# Shaping a nanobody against the esterase VC_A0580

The target is the putative esterase VC_A0580 from Vibrio cholerae serotype O1.

Target sequence: MSIWNKPISLEILNATSKNTLIEHLNIIYTEVTENSISATMPVCHFTHQPLGMLHGGASVVLAETLGSVAANFSVGEDAYCVGLDINANHVRAMREGLVTGTAVPLHIGVSTQVWQIEIKDEQGRLVCISRLTVAVKRSRPNQAKPVAEV

Starting nanobody, numbered sequentially rather than by an antibody scheme: EVQLVESGGGLVQPGGSLTLSCAASGFTFSLNNMAWYRQAPGKKRELVAYIDSGGSTVYMDSVKGRFTISRDNAKNSVYLQMNSLRAEDTAVYYCAKLSLVTGGGRVSVYFYWGQGTLVTVSS

Predicted structure:
Amino acid sequence: MSIWNKPISLEILNATSKNTLIEHLNIIYTEVTENSISATMPVCHFTHQPLGMLHGGASVVLAETLGSVAANFSVGEDAYCVGLDINANHVRAMREGLVTGTAVPLHIGVSTQVWQIEIKDEQGRLVCISRLTVAVKRSRPNQAKPVAEV
Amino acid sequence: EVQLVESGGGLVQPGGSLTLSCAASGFTFSLNNMAWYRQAPGKKRELVAYIDSGGSTVYMDSVKGRFTISRDNAKNSVYLQMNSLRAEDTAVYYCAKLSLVTGGGRVSVYFYWGQGTLVTVSS
Repeated sequence: MSIWNKPISLEILNATSKNTLIEHLNIIYTEVTENSISATMPVCHFTHQPLGMLHGGASVVLAETLGSVAANFSVGEDAYCVGLDINANHVRAMREGLVTGTAVPLHIGVSTQVWQIEIKDEQGRLVCISRLTVAVKRSRPNQAKPVAEV
Repeated sequence: EVQLVESGGGLVQPGGSLTLSCAASGFTFSLNNMAWYRQAPGKKRELVAYIDSGGSTVYMDSVKGRFTISRDNAKNSVYLQMNSLRAEDTAVYYCAKLSLVTGGGRVSVYFYWGQGTLVTVSS
């Protein structure tokens, strides 16, 4: 059984990344399963830290992106999720290539969710592990304004 | 409030054509991304076509080359031209506005849906 309560697809996820930090880091969603979302991010000059290795913060952007999208597609149209906390452990340095992050749920509660994001190199070795905690809010923000109506 | 009103659905023979329209109000249409979704009986609602505010488009594989999404910002409308229709295209078609709400590293995704218009492709 799918955990998704909104229509999720790779096409819409990648299309909505345009003109955002996600596009800027060339994060590309590659897989949606019944209970996970995966995306890749290159390890190259725009994701490097000053010594030429994958920036730990870039890994956190990938993790936050995956966890936030997953959480928001896991709730129905009467709810939304807001991030409360993210943590990360950086366990392998990388200089080049591609990392793949995968978000899976650890807890999908009525008021709180916890998502685990594992980021791995091309050989499947762990690079970073993160947990994202979100709060579930009930009710669509009816004051969310389209830009031109302000 | 966001309102989306679809029209143009109906009964059509296989190989035929149909144009769906969606009139939008309650938001600045020209700055917003729009999509068509469809739902066949017993199936999940699925993306058909997407168009961003700049006119870039994305299609599901099974409709590429047959369907064209377009927008008219002067009329606050989005369209779906459906050609070479097949029995498997039978579904209720929904106009959608996808909104991303962000704040302080938070992302919220909302779908605003129209009421739908039925397309029946009779073999």

All structures and outcomes here are computed predictions, and none has been confirmed by experiment.

## CDR3 and the surface around target N72

The first variant makes the replacements V107→S and Y110→R in the binder's CDR3. V107 rests on target S68 and hydrogen-bonds through its backbone to target N72, while Y110 lies against target Y80, R140 and P141. The variant ranks far better and becomes the parent sequence, the design on which further changes are built. In a shifted pose, S107 bonds to target N72 and pairs backbones with target C81, and R110 bonds to the backbone of target E77. A small polar residue may let the loop approach the target strand, though either replacement could be responsible.

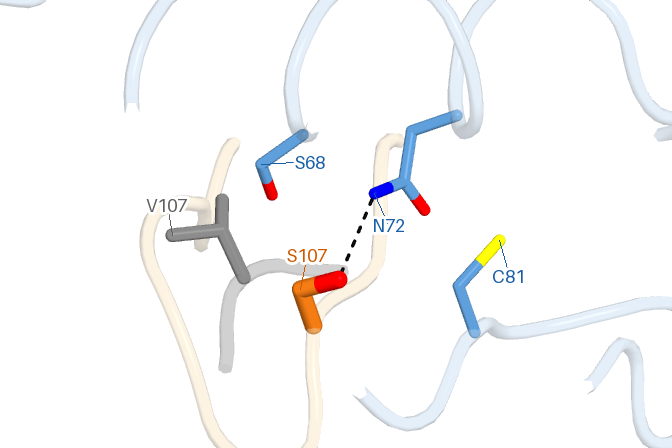
V107→S, with the old side chain in gray, the new one in orange, and target S68, N72 and C81 in blue. The close-ups each come from a single predicted structure, whose polar contacts are dashed; the text follows the consensus of the predictions, so the two can differ.

Next come N32→S, V58→T and S108→G. N32 in CDR1 has no steady partner, V58 in CDR2 touches target E11 and A15, and the S108 backbone bonds to target N72. This combination ranks worse and is dropped. T58 keeps both contacts, but G108 only grazes target N72, and binder residues 100, 102 and 103 lose contacts as the pose moves. Glycine's flexibility may unsettle the loop.

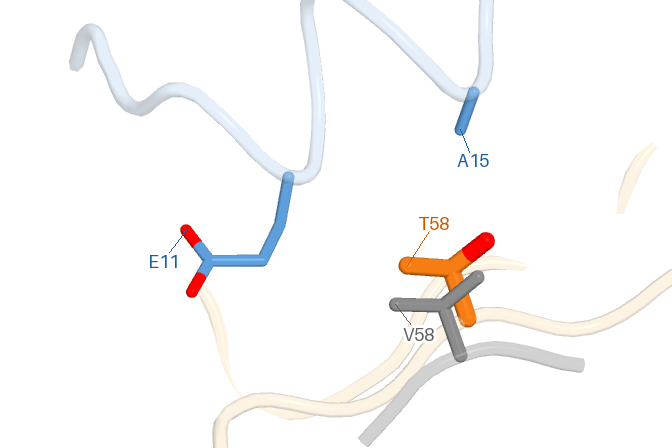
V58→T beside target E11 and A15.

Another variant combines S108→H, V109→D and F111→V. Alongside the bond from S108 to target N72, V109 touches target K6, N72 and F73, and F111 touches target K6, P7 and F73. The set is predicted to be severely damaging, and the parent sequence stands. No reliable pose emerges. Adding a charge and shrinking a side chain beside the nonpolar target F73 are plausible causes, but there are no contacts to check.

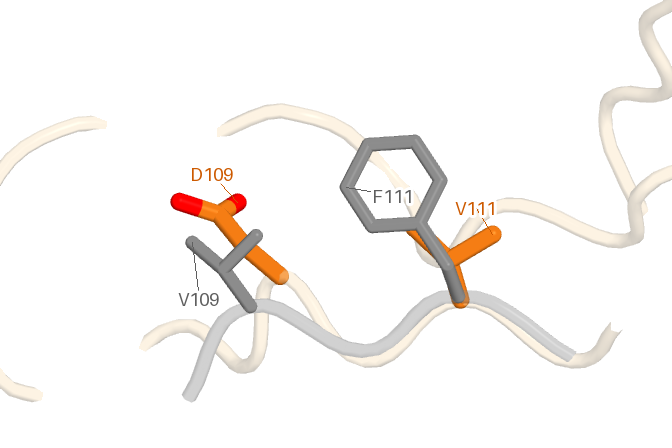
V109→D and F111→V, with the old binder laid onto the new pose and no target residue near enough to draw.

S107→V restores the original valine and is paired with F111→H. S107 bonds to target N72 and C81, while F111 sits against target K6, P7 and F73. The pair ranks far worse and is discarded. In the altered pose V107 has no lasting contact, and H111 leaves the phenylalanine's patch to interact with target E77. The loss probably reflects giving up hydrogen bonds and nonpolar packing together.

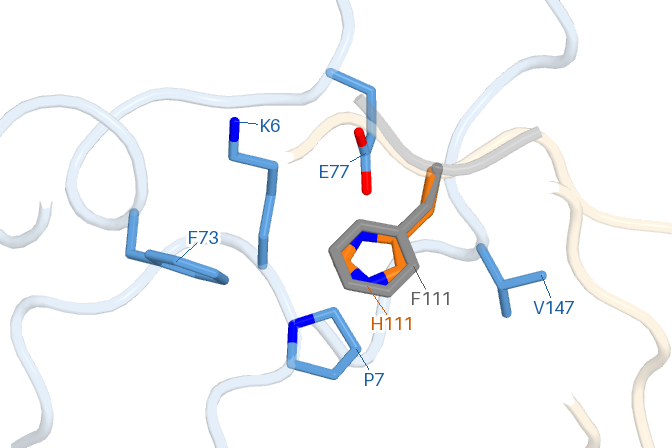
F111→H with target K6, P7, F73, E77 and V147.

The replacements G104→N, G105→L and F111→R involve two separate sites. The glycines make backbone bonds to target E64 and G83 respectively, and F111 covers target K6, P7 and F73. The variant ranks far worse and is not kept. Its placement is too uncertain to read contacts from. Arginine may be a poor neighbor for the positive target K6, and the new side chains at 104 and 105 may restrict the loop's turn.

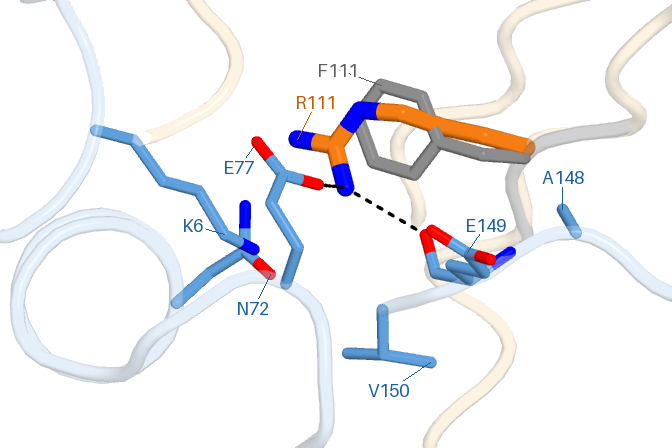
F111→R, with the old binder laid onto the new pose, near target K6, N72, E77 and A148 to V150.

S107→F, V109→I and R110→N follow. In the parent sequence, S107 bonds to target N72 and C81, V109 contacts target K6, N72 and F73, and R110 bonds to the target E77 backbone. The result probably ranks worse, so nothing is carried forward. F107 reaches target I22, T65 and S68, I109 touches target T16 and F73, and N110 bonds to target K6 and N72. However, binder residues 100, 102 and 103 lose contacts, perhaps because the bulky ring displaces them.

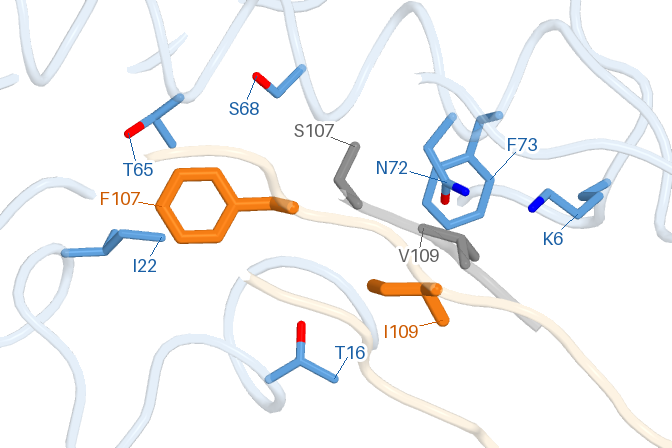
V109→I and S107→F among target K6, T16, I22, T65, S68, N72 and F73.

## The target helices and the neighboring rim

The next variant carries V58→T, L100→F and T102→V. The old residues all face target helices: V58 at E11 and A15, L100 at T16 and F73, and T102 at V69. The combination is predicted to be advantageous, and all three replacements enter the parent sequence. F100 now spans target L13, T16, V69 and F73, V102 covers target S68 and V69, and T58 retains only target A15. Fuller nonpolar packing across the helices is a likely explanation, although no replacement is tested alone.

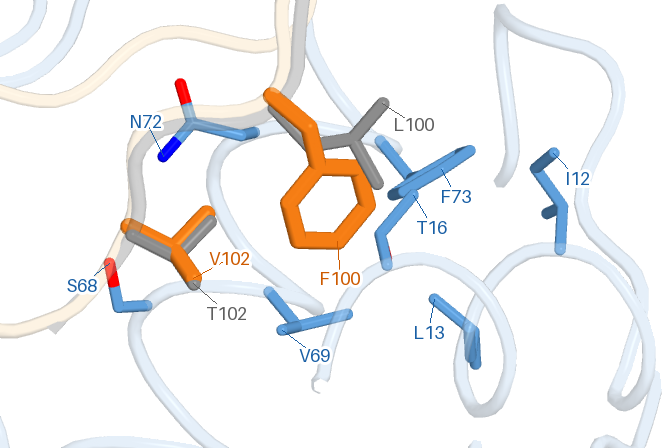
L100→F and T102→V with target I12, L13, T16, S68, V69, N72 and F73.

R110→H is made on its own. By now R110 only brushes target E77, S139, N142 and Q143. Histidine is predicted to be tolerated, ranking about the same, and arginine stays. H110 bonds to the backbones of target E77 and A144 and touches target P146, while binder F100 and S108 each lose a contact. The gains may offset the losses, or contacts at this rim may simply matter little.

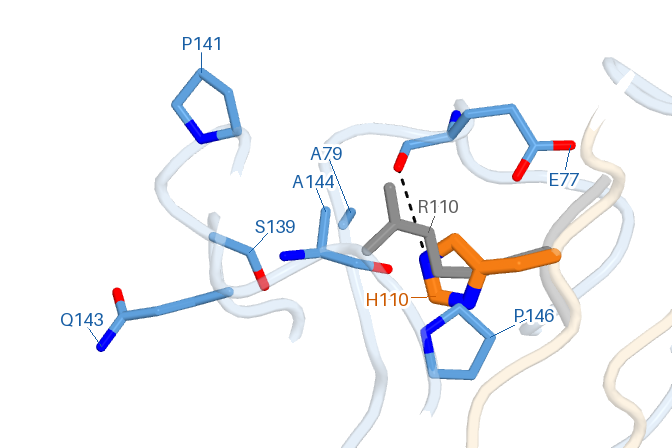
R110→H with nearby target residues, including E77, A144 and P146.

## The CDR3 tip and the strand around target Y80

L98→I, R106→G and S108→G are introduced together. L98 touches target I12, both R106 and S108 lean on target Y80, and S108 also bonds to target N72. The variant ranks worse and is set aside. I98 still meets target I12, but the glycines hardly reach the target, and binder F100 and V102 lose helix contacts in a shifted pose. An already glycine-rich loop may have become too flexible.

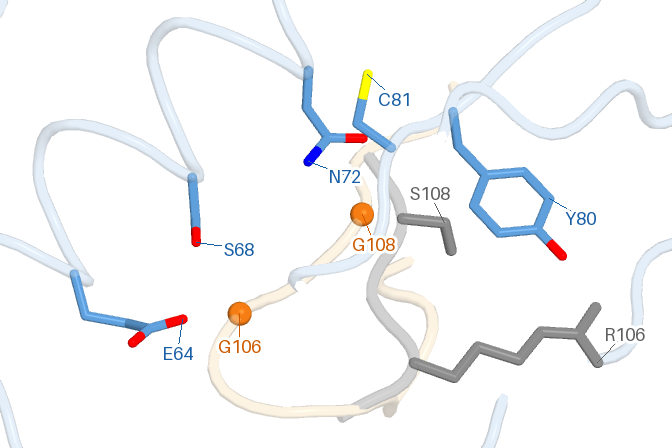
R106→G and S108→G, with the old binder laid onto the new pose, near target E64, S68, N72, Y80 and C81.

A related variant has only L98→I and S108→G, again changing residues that meet target I12 and target N72 and Y80, respectively. It ranks far worse than the parent sequence, which is retained. Keeping R106 therefore offers no rescue. I98 preserves its contact, whereas G108 loses its backbone bond and packing, and the binder picks up contacts at the target's C-terminal tail. The glycine is the likelier cause.

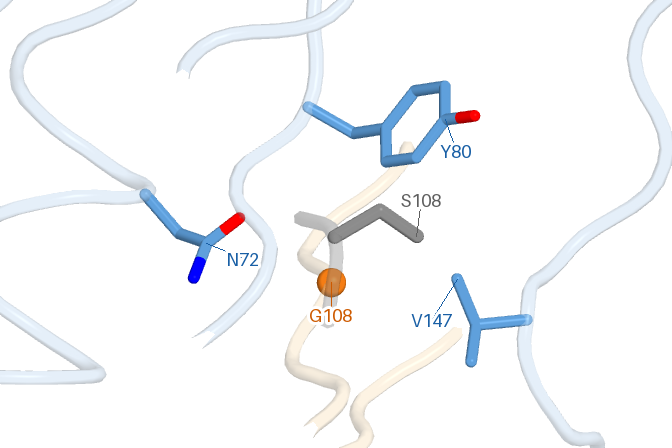
S108→G with target N72, Y80 and V147.

G104→K and S107→I alter two hydrogen-bonding residues: G104 bonds to target E64, and S107 to target N72 and C81. Predicted to be strongly damaging, the pair is rejected. The pose changes, K104 forms a salt bridge with target E149, and I107 retains just a backbone bond to target N72. A charge pair on the tail apparently cannot make up for these losses and the reduced packing of binder F100 and V102.

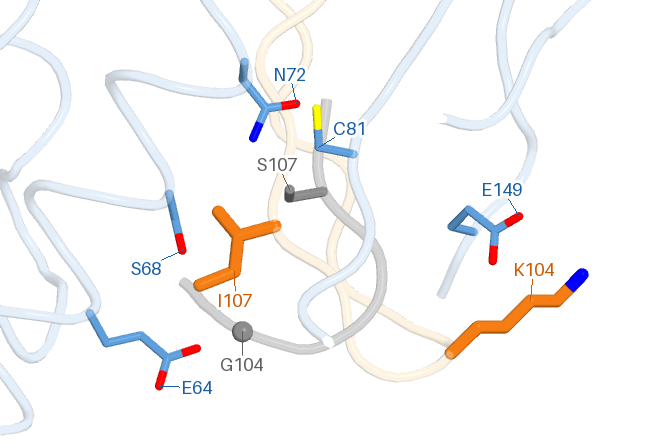
S107→I and G104→K with target E64, S68, N72, C81 and E149.

With S107→D and R110→F, the serine bonded to target N72 and C81 changes alongside an arginine that merely skims the target. This variant ranks worse, leaving the parent sequence in place. F110 settles on target A79, Y80 and P141. D107 bonds to target S68 but sits near the negative target E64, and binder G103 and G104 lose their backbone bonds. Charge repulsion may drive the accompanying shift in pose.

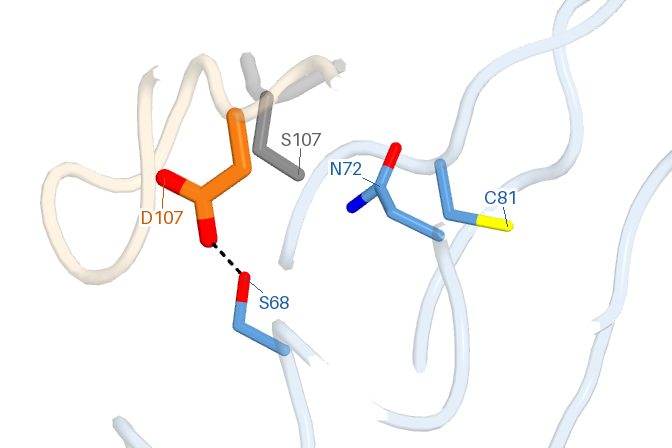
S107→D beside target S68, N72 and C81.

V102→Q, G103→S and F111→N come next. V102 lies on target S68 and V69, the G103 backbone bonds to target S68, and F111 contacts target K6, P7 and F73. The variant ranks far worse and is abandoned. It has no dependable pose, so only general chemistry suggests a reason: polar amides are poor substitutes for two hydrophobic side chains that pack against the target.

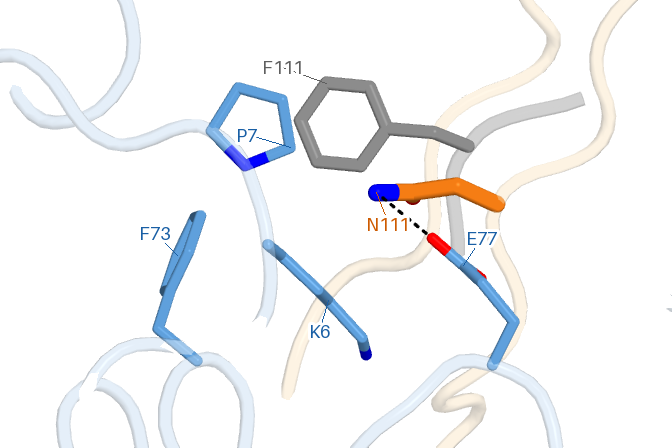
F111→N with target K6, P7, F73 and E77.

Another combination is L98→I, V101→G and G105→P. L98 contacts target I12, V101 lightly touches target N72, and G105 pairs backbones with target G83. It ranks better and becomes the parent sequence. I98 keeps its partner, G101 has no steady one, and P105 only skims target V82 and G83. Binder G104 takes over the pairing with target G83, while binder R106 and S107 lose their earlier contacts. The contacts do not explain the gain, though proline may stiffen the turn in a useful shape.

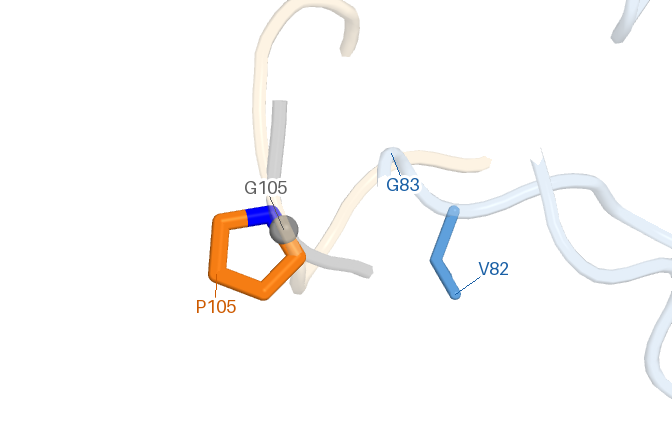
G105→P next to target V82 and G83.

## The helix-facing side of the binder

T58→E, V102→W and P105→M all introduce larger side chains. T58 touches target A15, V102 touches target S68 and V69, and P105 lies loosely by target V82 and G83. The set is predicted to be highly damaging and is not adopted. E58 meets target A15 and the like-charged E11, and M105 pairs backbones with target G83. W102 spreads over target L13, T16, S68, V69 and F73 and bonds to target Y29. Binder F100 loses target L13 and F73, suggesting that tryptophan competes for its space.

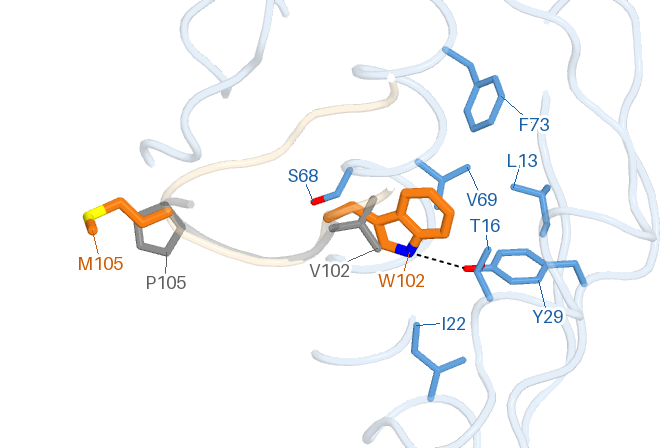
V102→W and P105→M with target L13, T16, I22, Y29, S68, V69 and F73.

The single replacement S99→D changes a residue with no steady target contact. It ranks slightly better and joins the parent sequence. D99 has no regular partner either, and the only new contact is a backbone bond from binder V2 to target N142. Any benefit is presumably indirect.

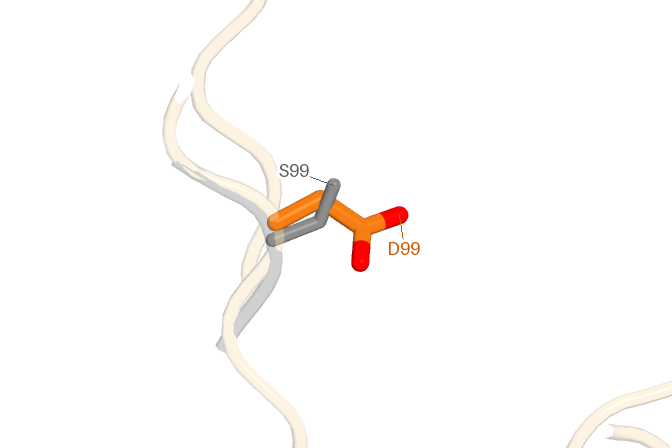
S99→D, with no target residue close enough to draw.

F100→I, V102→I and S108→G are then combined. F100 contacts target L13, T16 and F73, V102 contacts target S68 and V69, and S108 rests on target Y80. The variant ranks worse and is dropped. I102 adds target I22 and T65, but I100 keeps only target T16, G108 makes just glancing contact, and binder G104 loses its backbone bonds. Removing the ring and loosening the loop could both contribute.

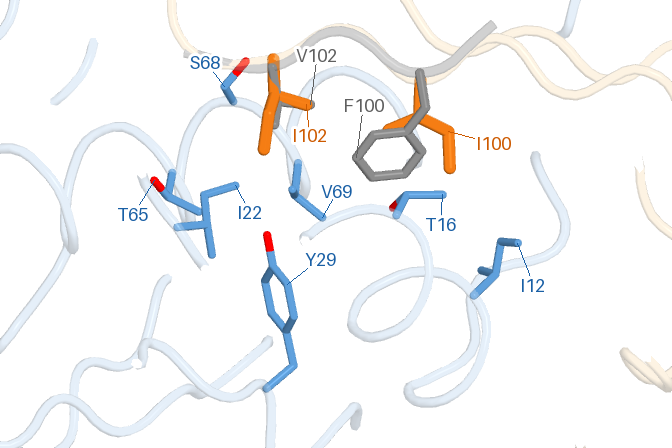
V102→I and F100→I among target I12, T16, I22, Y29, T65, S68 and V69.

## The base and tip of CDR3

Y112→H replaces a tyrosine that lies against target N142. The ranking is essentially unchanged, and the parent sequence keeps tyrosine. H112 has no persistent contact, and the bond from binder V2 to target N142 disappears, which suggests that neither interaction contributes much.

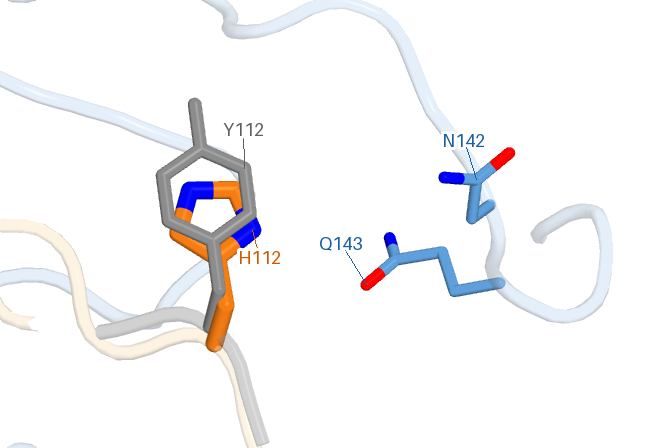
Y112→H near target N142 and Q143.

P105→L and Y112→Q change the proline that skims target V82 and G83 and the tyrosine on target N142. The pair ranks worse and is not retained. L105 touches target V82 and takes the pairing with target G83 from binder G104, Q112 engages target Q143, and binder S108 leaves target Y80. Since position 112 tolerates histidine, losing proline's constraint is the more plausible cause, though it is not isolated.

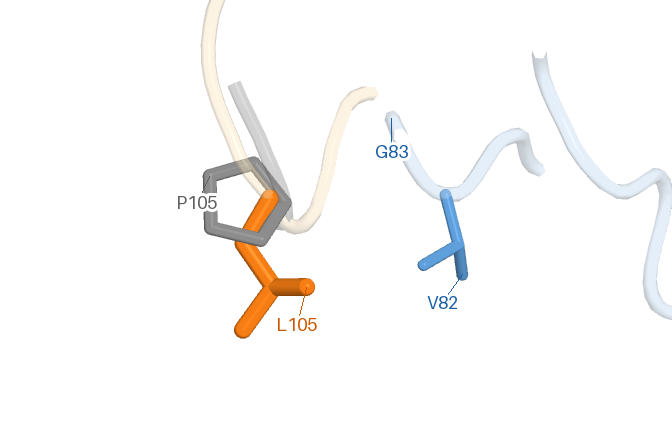
P105→L beside target V82 and G83.

## The whole interface

The best design overall carries V58→T, L98→I, S99→D, L100→F, V101→G, T102→V, G105→P, V107→S and Y110→R. It ranks far better than the start, and its interface is predicted with confidence.

Final sequence: EVQLVESGGGLVQPGGSLTLSCAASGFTFSLNNMAWYRQAPGKKRELVAYIDSGGSTTYMDSVKGRFTISRDNAKNSVYLQMNSLRAEDTAVYYCAKIDFGVGGPRSSVRFYWGQGTLVTVSS

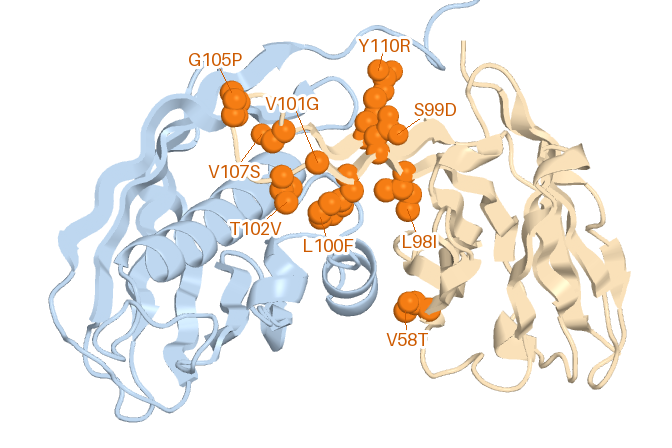
The final complex, with the target in pale blue, the binder in pale orange and the side chains that differ from the start as orange spheres.

The predictions favor a binder with well-fitted hydrophobic side chains in CDR3: F100 on target L13, T16 and F73, V102 on target S68 and V69, V109 on target N72 and F73, and F111 on target K6, P7 and F73. Every variant lacking F111 ranks far worse, although each also carries other replacements. Binder L47, Y50, T58 and I98 extend the packing along the target helix from E11 to T16.

At the loop's tip, the predictions favor small residues and a suitable backbone shape. Binder G103 and G104 supply backbone bonds to target S68, E64 and G83, proline appears to suit position 105, and serines at 107 and 108 meet target C81 and Y80. Binder positions 110 and 112 seem more permissive, as each accepts histidine.

The predictions disfavor variants with glycine at binder position 108, hydrophobic or acidic residues at 107, a charge at 109, very bulky or polar residues at 102, or no phenylalanine at 100 or 111. These lessons come from combined replacements and remain inferences. New contacts with the target's C-terminal tail often appear in variants that rank worse, so they are a poor trade for a close fit to its helices and strand.